A tryptophan, paired with another in a surface loop, marked the site on this target, a bacterial flavodoxin-like domain-containing protein. All structures and changes in binding described here were predicted, not measured.

Target sequence: MSNQIVRRTFLKYCVLMTGSVVSGTYLLSSASYAAQSGKPLRILVVYFSMPETDNPHNMSREEENSTVVINGKVLGNTQYVAQLIQEMTGGDIFRILPQKPYPTDHRTLVDLAREEQKQDARPTIAGKIESPEAYDTIFIGYPNWWGDMPMILYTFLEQYDFSGKTIIPFCTHGGSGFSRTIRTMQDKQPGATVIRNGYSLSRSRMERAPSGVAGWLKEIGLKK

Starting binder, 81 residues: QLNMTPEELRRLHRLFQAQMEEEGLDEDEPVTMDELELALEDMAARGIEIEIDEDNPEELRRGLRELYRAVRAKRQRNPFQ

In silico complex, binder last:
């Protein structure tokens, strides 16, 4: 029953797409960022990720929701996407780490994240990008927390000036997608070009990350 | 699981984006291919039918609005990583 329903909708949709819509300018402007110089881009992959455990065994549902296990190693969801981007682009990578670690107890974490948002907090980042001027293309990745990027991302965005550079957002989420975060990022970096067609991946679909990231990077001109 | 190729999903996403832009909806809250796929799978699993009719612009608009509502409903249920 549901399979036949999906097939009927699919067939109507496919014919309409072929006959009714001129593809083109509404598409992601891949050329607006990737093809600027014809030379290799200097890429930095920046991310924040909050896996709620580092133990691959006996995970709670919330621990499973925030992690992916790759070859016995526990990664945060955003961390995994960041590593895939770095591997496929050959860029450098920088993990945003809080000076004061977040708690891993799920309820405590959720409440702290909400409180940070209410207080408009700027959690301190441990470490810094050594040579930010060396890069022309900055991927910035984060989980969606309460319809926003984590407040530590605000700390990061206020510490650097990426004027003249391209920022490419990516986000992992429970179902909230990017929310307004791409607009927020552009507002915080008014001199940068923030790409609106970033990569978004639900926690329930992490198995798709290798093919999804590869396809997205090809679409935006940064892979093969 | 949907019976759509990645190319077909990308085409649906482009149609969806064009309609949302035309209607002035959610330019600040973009809907991604990932979100559309999840909404379609959720609707199919619940037996909810969407009518997307190539020959009727009103039915196309209506079908894409139903899909938009499904995306919005899913966003509200899952607010934390």
């Amino acid at each position: 029953m549901s399979n036949q329903i999906v097939r009927r909708t699919f067939l109507k949709y496919c014919v309409l797409m072929t006959g009714s819509v001129v593809s083109g300018t509404y598409l992601l402007s891949s050329a607006s960022y990737a093809a600027q110089s014809g030379k290799p881009l200097r890429i930095l992959v920046v991310y924040f990720s909050m896996p709620e455990t580092d133990n691959p065994h006996n995970m709670s549902r919330e621990e499973e929701n925030s992690t992916v296990v790759i070859n016995g190693k526990v990664l945060g969801n955003t961390q995994y996407v960041a590593q895939l981007i770095q591997e496929m682009t050959g860029g450098d990578i920088f993990r945003i780490l809080p000076q004061k670690p977040y708690p891993t107890d799920h309820r405590t974490l959720v409440d702290l994240a909400r409180e940070e948002q209410k207080q408009d907090a700027r959690p301190t980042i441990a470490g810094k990008i050594e040579s930010p001027e060396a890069y022309d293309t900055i991927f910035i990745g984060y989980p969606n927390w309460w319809g926003d990027m984590p407040m530590i991302l605000y700390t990061f965005l206020e510490q650097y000036d990426f004027s003249g550079k391209t920022i490419i957002p990516f986000c992992t989420h429970g179902g909230s997608g990017f929310s307004r975060t791409i607009r927020t990022m552009q507002d915080k970096q008014p001199g940068a070009t923030v790409i609106r067609n970033g990569y978004s991946l639900s926690r329930s679909r992490m198995e798709r990350a290798p093919s999804g990231v590869a396809g997205w990077l090809k679409e935006i001109g940064l892979k093969k | 699981q949907l019976n759509m190729t990645p190319e077909e999903l990308r085409r649906l996403h482009r149609l969806f984006q064009a309609q949302m832009e035309e209607e002035g909806l959610d330019e600040d809250e973009p809907v991604t291919m990932d979100e559309l796929e999840l909404a379609l799978e959720d609707m199919a699993a619940r037996g909810i039918e969407i009518e997307i009719d190539e020959d009727n612009p009103e039915e196309l608009r209506r079908g894409l609005r139903e899909l938009y509502r499904a995306v919005r409903a899913k966003r509200q249920r899952n607010p934390f990583q």

The binder's C-terminal tail lay against target W145 and W146, while its acidic second helix faced target H173, S200, R205 and R208. Each step applied swaps to the reference, the best design up to that point.

For M4F, E21V and F80S together, predicted binding was far lower, and no reliable pose emerged. Binder M4 had rested on target F10, E21 had grazed target Y26, and F80 had nestled among target L109, V110, A113, W145 and W146. Serine could hardly fill that hydrophobic pocket, making F80S a plausible but unproven cause.

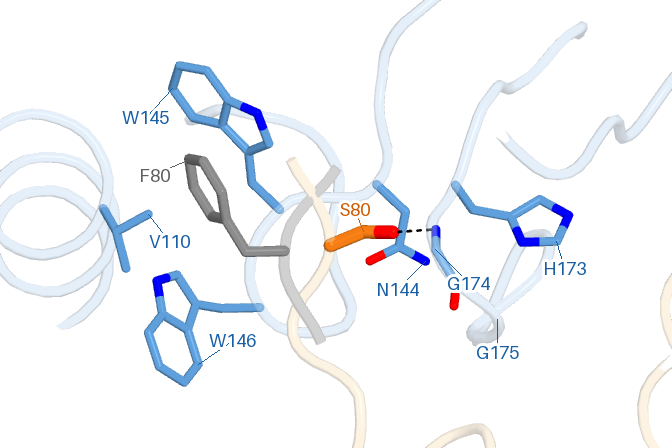
F80S near target V110, W145 and W146, with the old side chain gray, the new one orange and target residues blue. The close-ups each come from a single predicted structure, whose polar contacts are dashed; some don't hold up in repeat predictions, and the text doesn't count them.

Variant Q81N showed a large drop in predicted affinity. The binder's terminal glutamine had hydrogen-bonded to target E52, W145 and the backbones of M50 and N144. With an amide one carbon shorter, the binder could not be placed with confidence, suggesting that reach mattered in this setting.

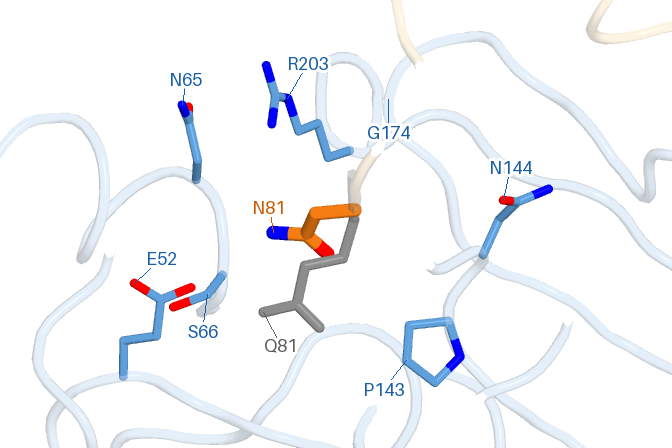
Q81N with target E52, P143 and N144.

F80W was a predicted improvement and became the reference. The larger ring kept the hydrophobic contacts of phenylalanine and added a hydrogen bond to target E52, while its backbone bonded to target G174 instead of R203. Tryptophan probably suited the pocket by offering both a broad nonpolar face and an NH donor.

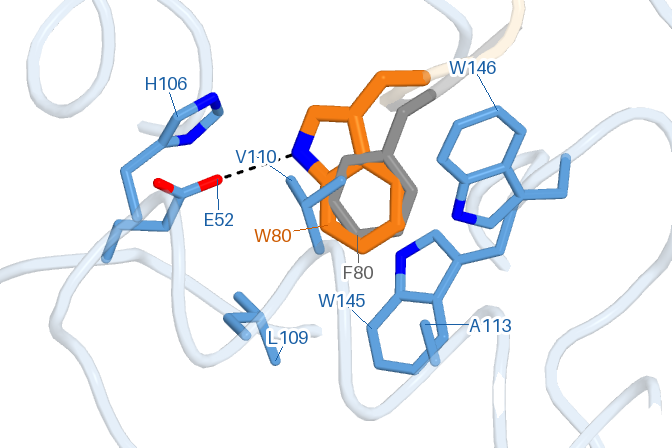
F80W among target E52, L109, V110, A113, W145 and W146.

With D34E, P79R and Q81N, the modelled complex seemed much more loosely bound and had no dependable pose. Binder D34, in the second helix, had bonded to target H173 and S202, and P79 had lain against target W146. Q81N had already been damaging alone, but the individual effects could not be separated here.

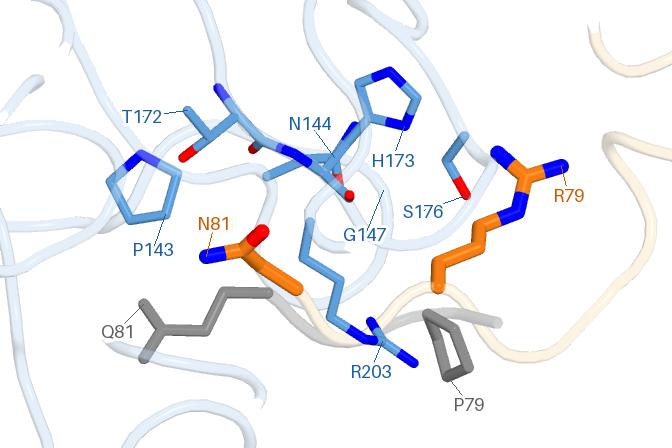
Q81N and P79R near target P143, N144, G147 and H173.

Carrying P79R alone, the binder formed a weaker predicted interaction than the reference. Arginine kept the contact with target W146 and added a backbone bond to G147, but brought its positive charge close to target R114. Binder W80 also lost its bonds to target E52 and G174. Repulsion and the loss of proline's rigidity may both have contributed.

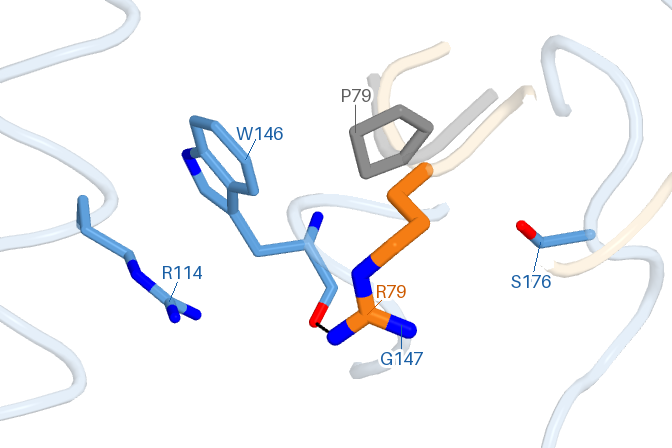
P79R beside target R114, W146 and G147.

For P30V, D34E and Q81N, predicted binding was higher, and all were carried forward. The pose shifted. In the loop before the second helix, binder V30 settled against target I182 and R196, which proline had only brushed. E34 kept the contacts of aspartate and added a hydrogen bond to target S200. N81 gave up target M50, E52 and W145 for bonds to T172, H173 and R203. Asparagine was therefore workable in this context, though no single swap could be credited.

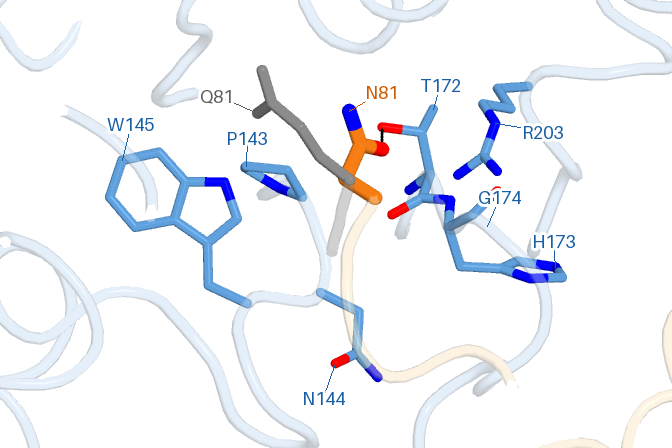
Q81N among target P143, N144, T172, H173 and R203.

The L2Q, E34N variant fell far below the reference in predicted affinity. Binder position 2 had no lasting target contact with either residue. N34 bonded only to the backbone of target S200, losing H173, L201 and S202 as the pose moved. The shorter, uncharged side chain at 34 was the likelier cause.

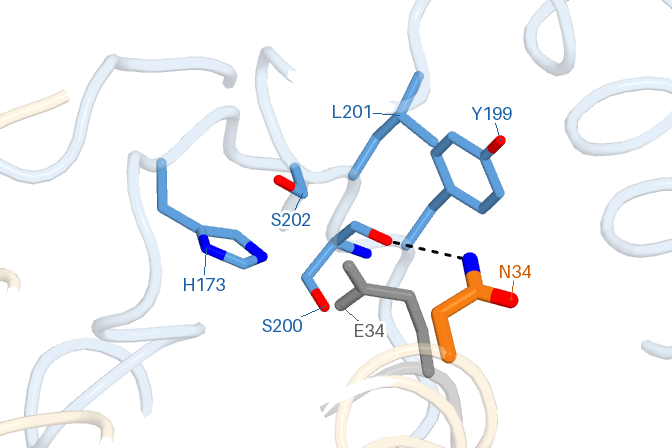
E34N beside target H173, S200, L201 and S202.

D28Y with N81Q was a computed improvement and became the reference, in a shifted pose. Binder D28, a loop residue, had formed salt bridges with target R180 and R183. Tyrosine instead spread over target I182, R183, Q186 and R196, hydrogen-bonding to Q186 and the R183 backbone. The restored Q81 again reached target M50, E52 and W145. Either swap might have supplied the gain.

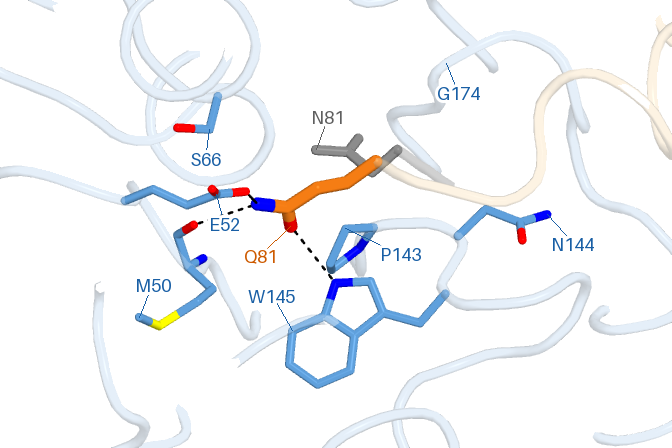
N81Q with target M50, E52, N144 and W145.

With R75Q and P79E, the predicted complex seemed far more loosely bound. Binder Q75, in the third helix, retained arginine's contacts with target S176, and E79 kept target W146 while adding backbone bonds to G147 and S176. Yet binder W80 lost its bonds to target E52 and G174, as it had with P79R. The repeat suggested that proline helped position its neighbor, although R75Q may have shared in the decline.

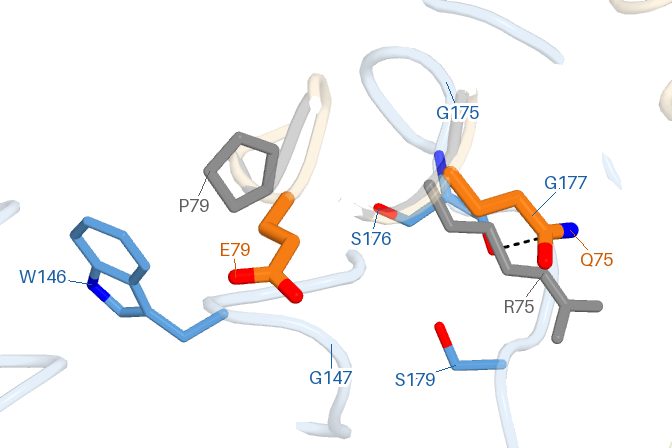
P79E and R75Q near target W146, G147 and S176.

Carrying E51N, the binder roughly matched the reference in modelled binding, and the swap was not kept. This loop position exchanged a salt bridge with target K12 for a faint contact with T9. The ion pair apparently contributed little.

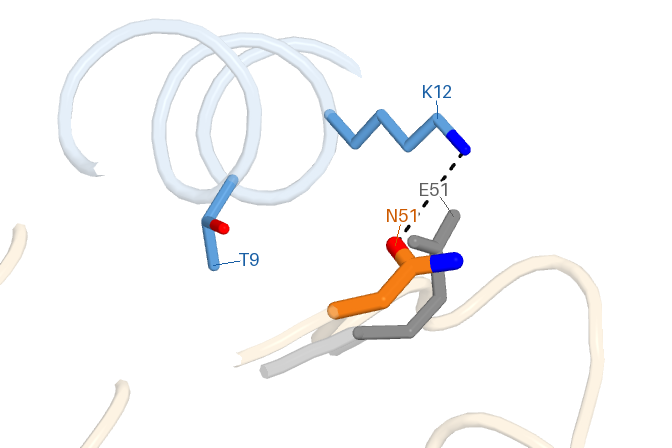
E51N near target T9 and K12.

For E7D and E51V, predicted binding was steady, so the reference stood. In the binder's first helix, D7 lost glutamate's marginal contact with target M17. V51 gave up the salt bridge to target K12 and only skimmed T9, again suggesting a tolerant edge of the interface.

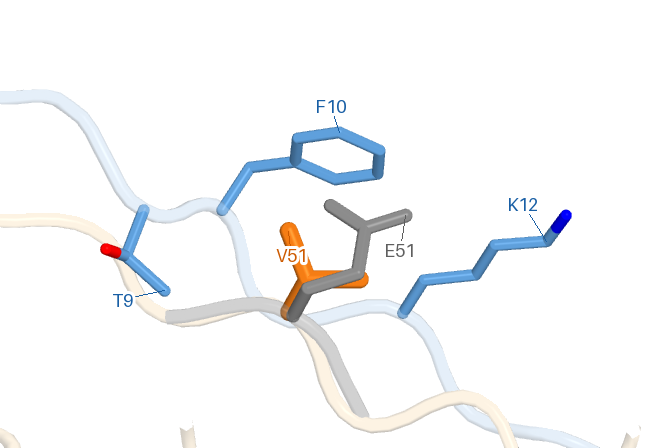
E51V near target T9, F10 and K12.

Variant Y28D was about level with the reference in predicted affinity and was not adopted. The pose shifted, and aspartate traded tyrosine's broad contact for the earlier salt bridges with target R180 and R183. This patch seemed to accept either chemistry. Since Q81 remained in place, the result pointed to N81Q as the main source of the gain when D28Y and N81Q came together.

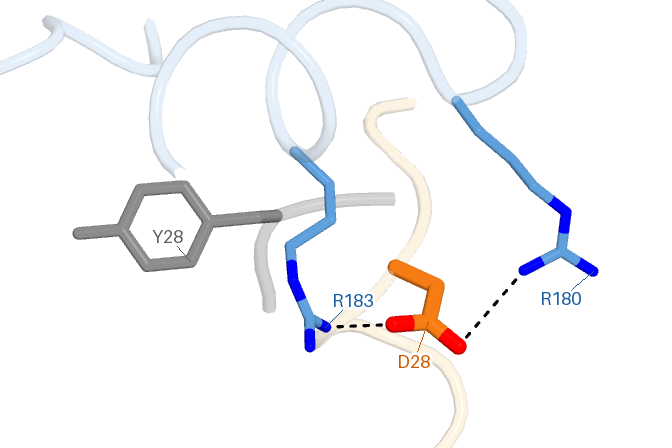
Y28D with target R180 and R183, the old binder laid onto the new pose.

D26S brought no real departure from the reference in computed binding and was left out. Serine lost the salt bridge to target R183 but bonded to R196 through its backbone. Binder E21 and E27 lost their salt bridges to target R196, while the E27 backbone picked up R183. The acidic loop appeared able to change partners at little cost.

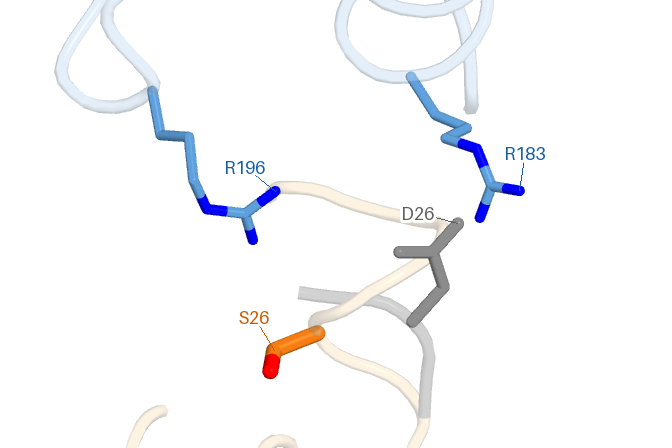
D26S near target R183 and R196.

With E34V, the complex seemed far more loosely bound in the model. Valine only grazed target S200, the hydrogen bonds to H173, S200 and S202 disappeared, and the pose moved. Together with the E34N result, this suggested that the polar patch called for a carboxylate.

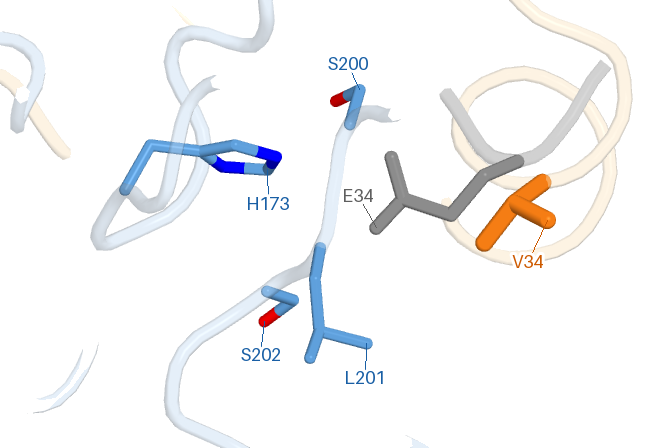
E34V beside target H173, S200, L201 and S202.

Carrying E35D, I52L and W80F, the binder was predicted to interact more weakly than the reference, which stayed. Binder D35 drew back from target G177, while L52 gained loop contacts with target F10 and L11. F80 still occupied the hydrophobic pocket but lost the bonds to target E52 and G174. That agreed with the earlier benefit of tryptophan, though the other swaps may have mattered too.

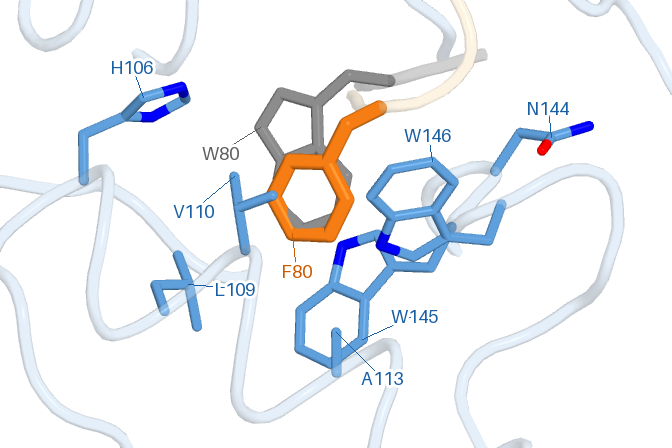
W80F among target L109, V110, A113, W145 and W146.

The best design overall came from the D28Y, N81Q step and differed from the start by D28Y, P30V, D34E and F80W. It had a confidently modelled interface and far better predicted binding than the starting binder.

Final binder: QLNMTPEELRRLHRLFQAQMEEEGLDEYEVVTMEELELALEDMAARGIEIEIDEDNPEELRRGLRELYRAVRAKRQRNPWQ

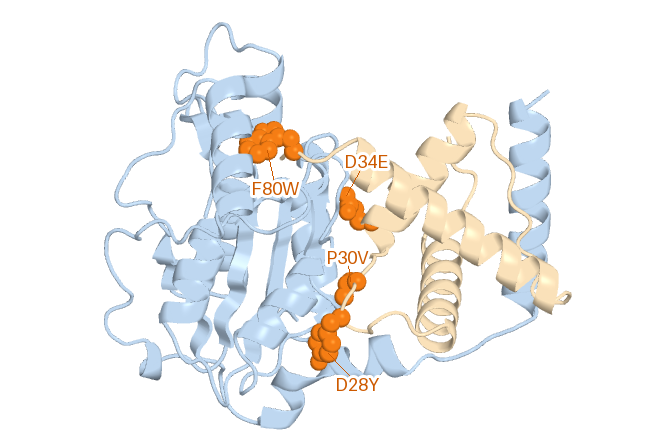
The final complex, with the target pale blue, the binder pale orange and side chains that differ from the start as orange spheres.

The predictions favored an interface carried by the binder's tail and position 34. In the tail, they favored proline at 79 against target W146, tryptophan at 80 to fill the hydrophobic pocket and bond to target E52, and glutamine at 81 to reach target M50, E52 and W145. At 34 they favored an acid facing target H173, S200 and S202. Valine at 30 fitted against target I182 and R196, though it was never tested alone, and binder positions 26, 28 and 51 tolerated the alternatives tried. The changes to avoid, by these predictions, were a neutral residue at 34, a charged replacement for P79 and a smaller side chain at 80, while asparagine at 81 was a risk that depended on context.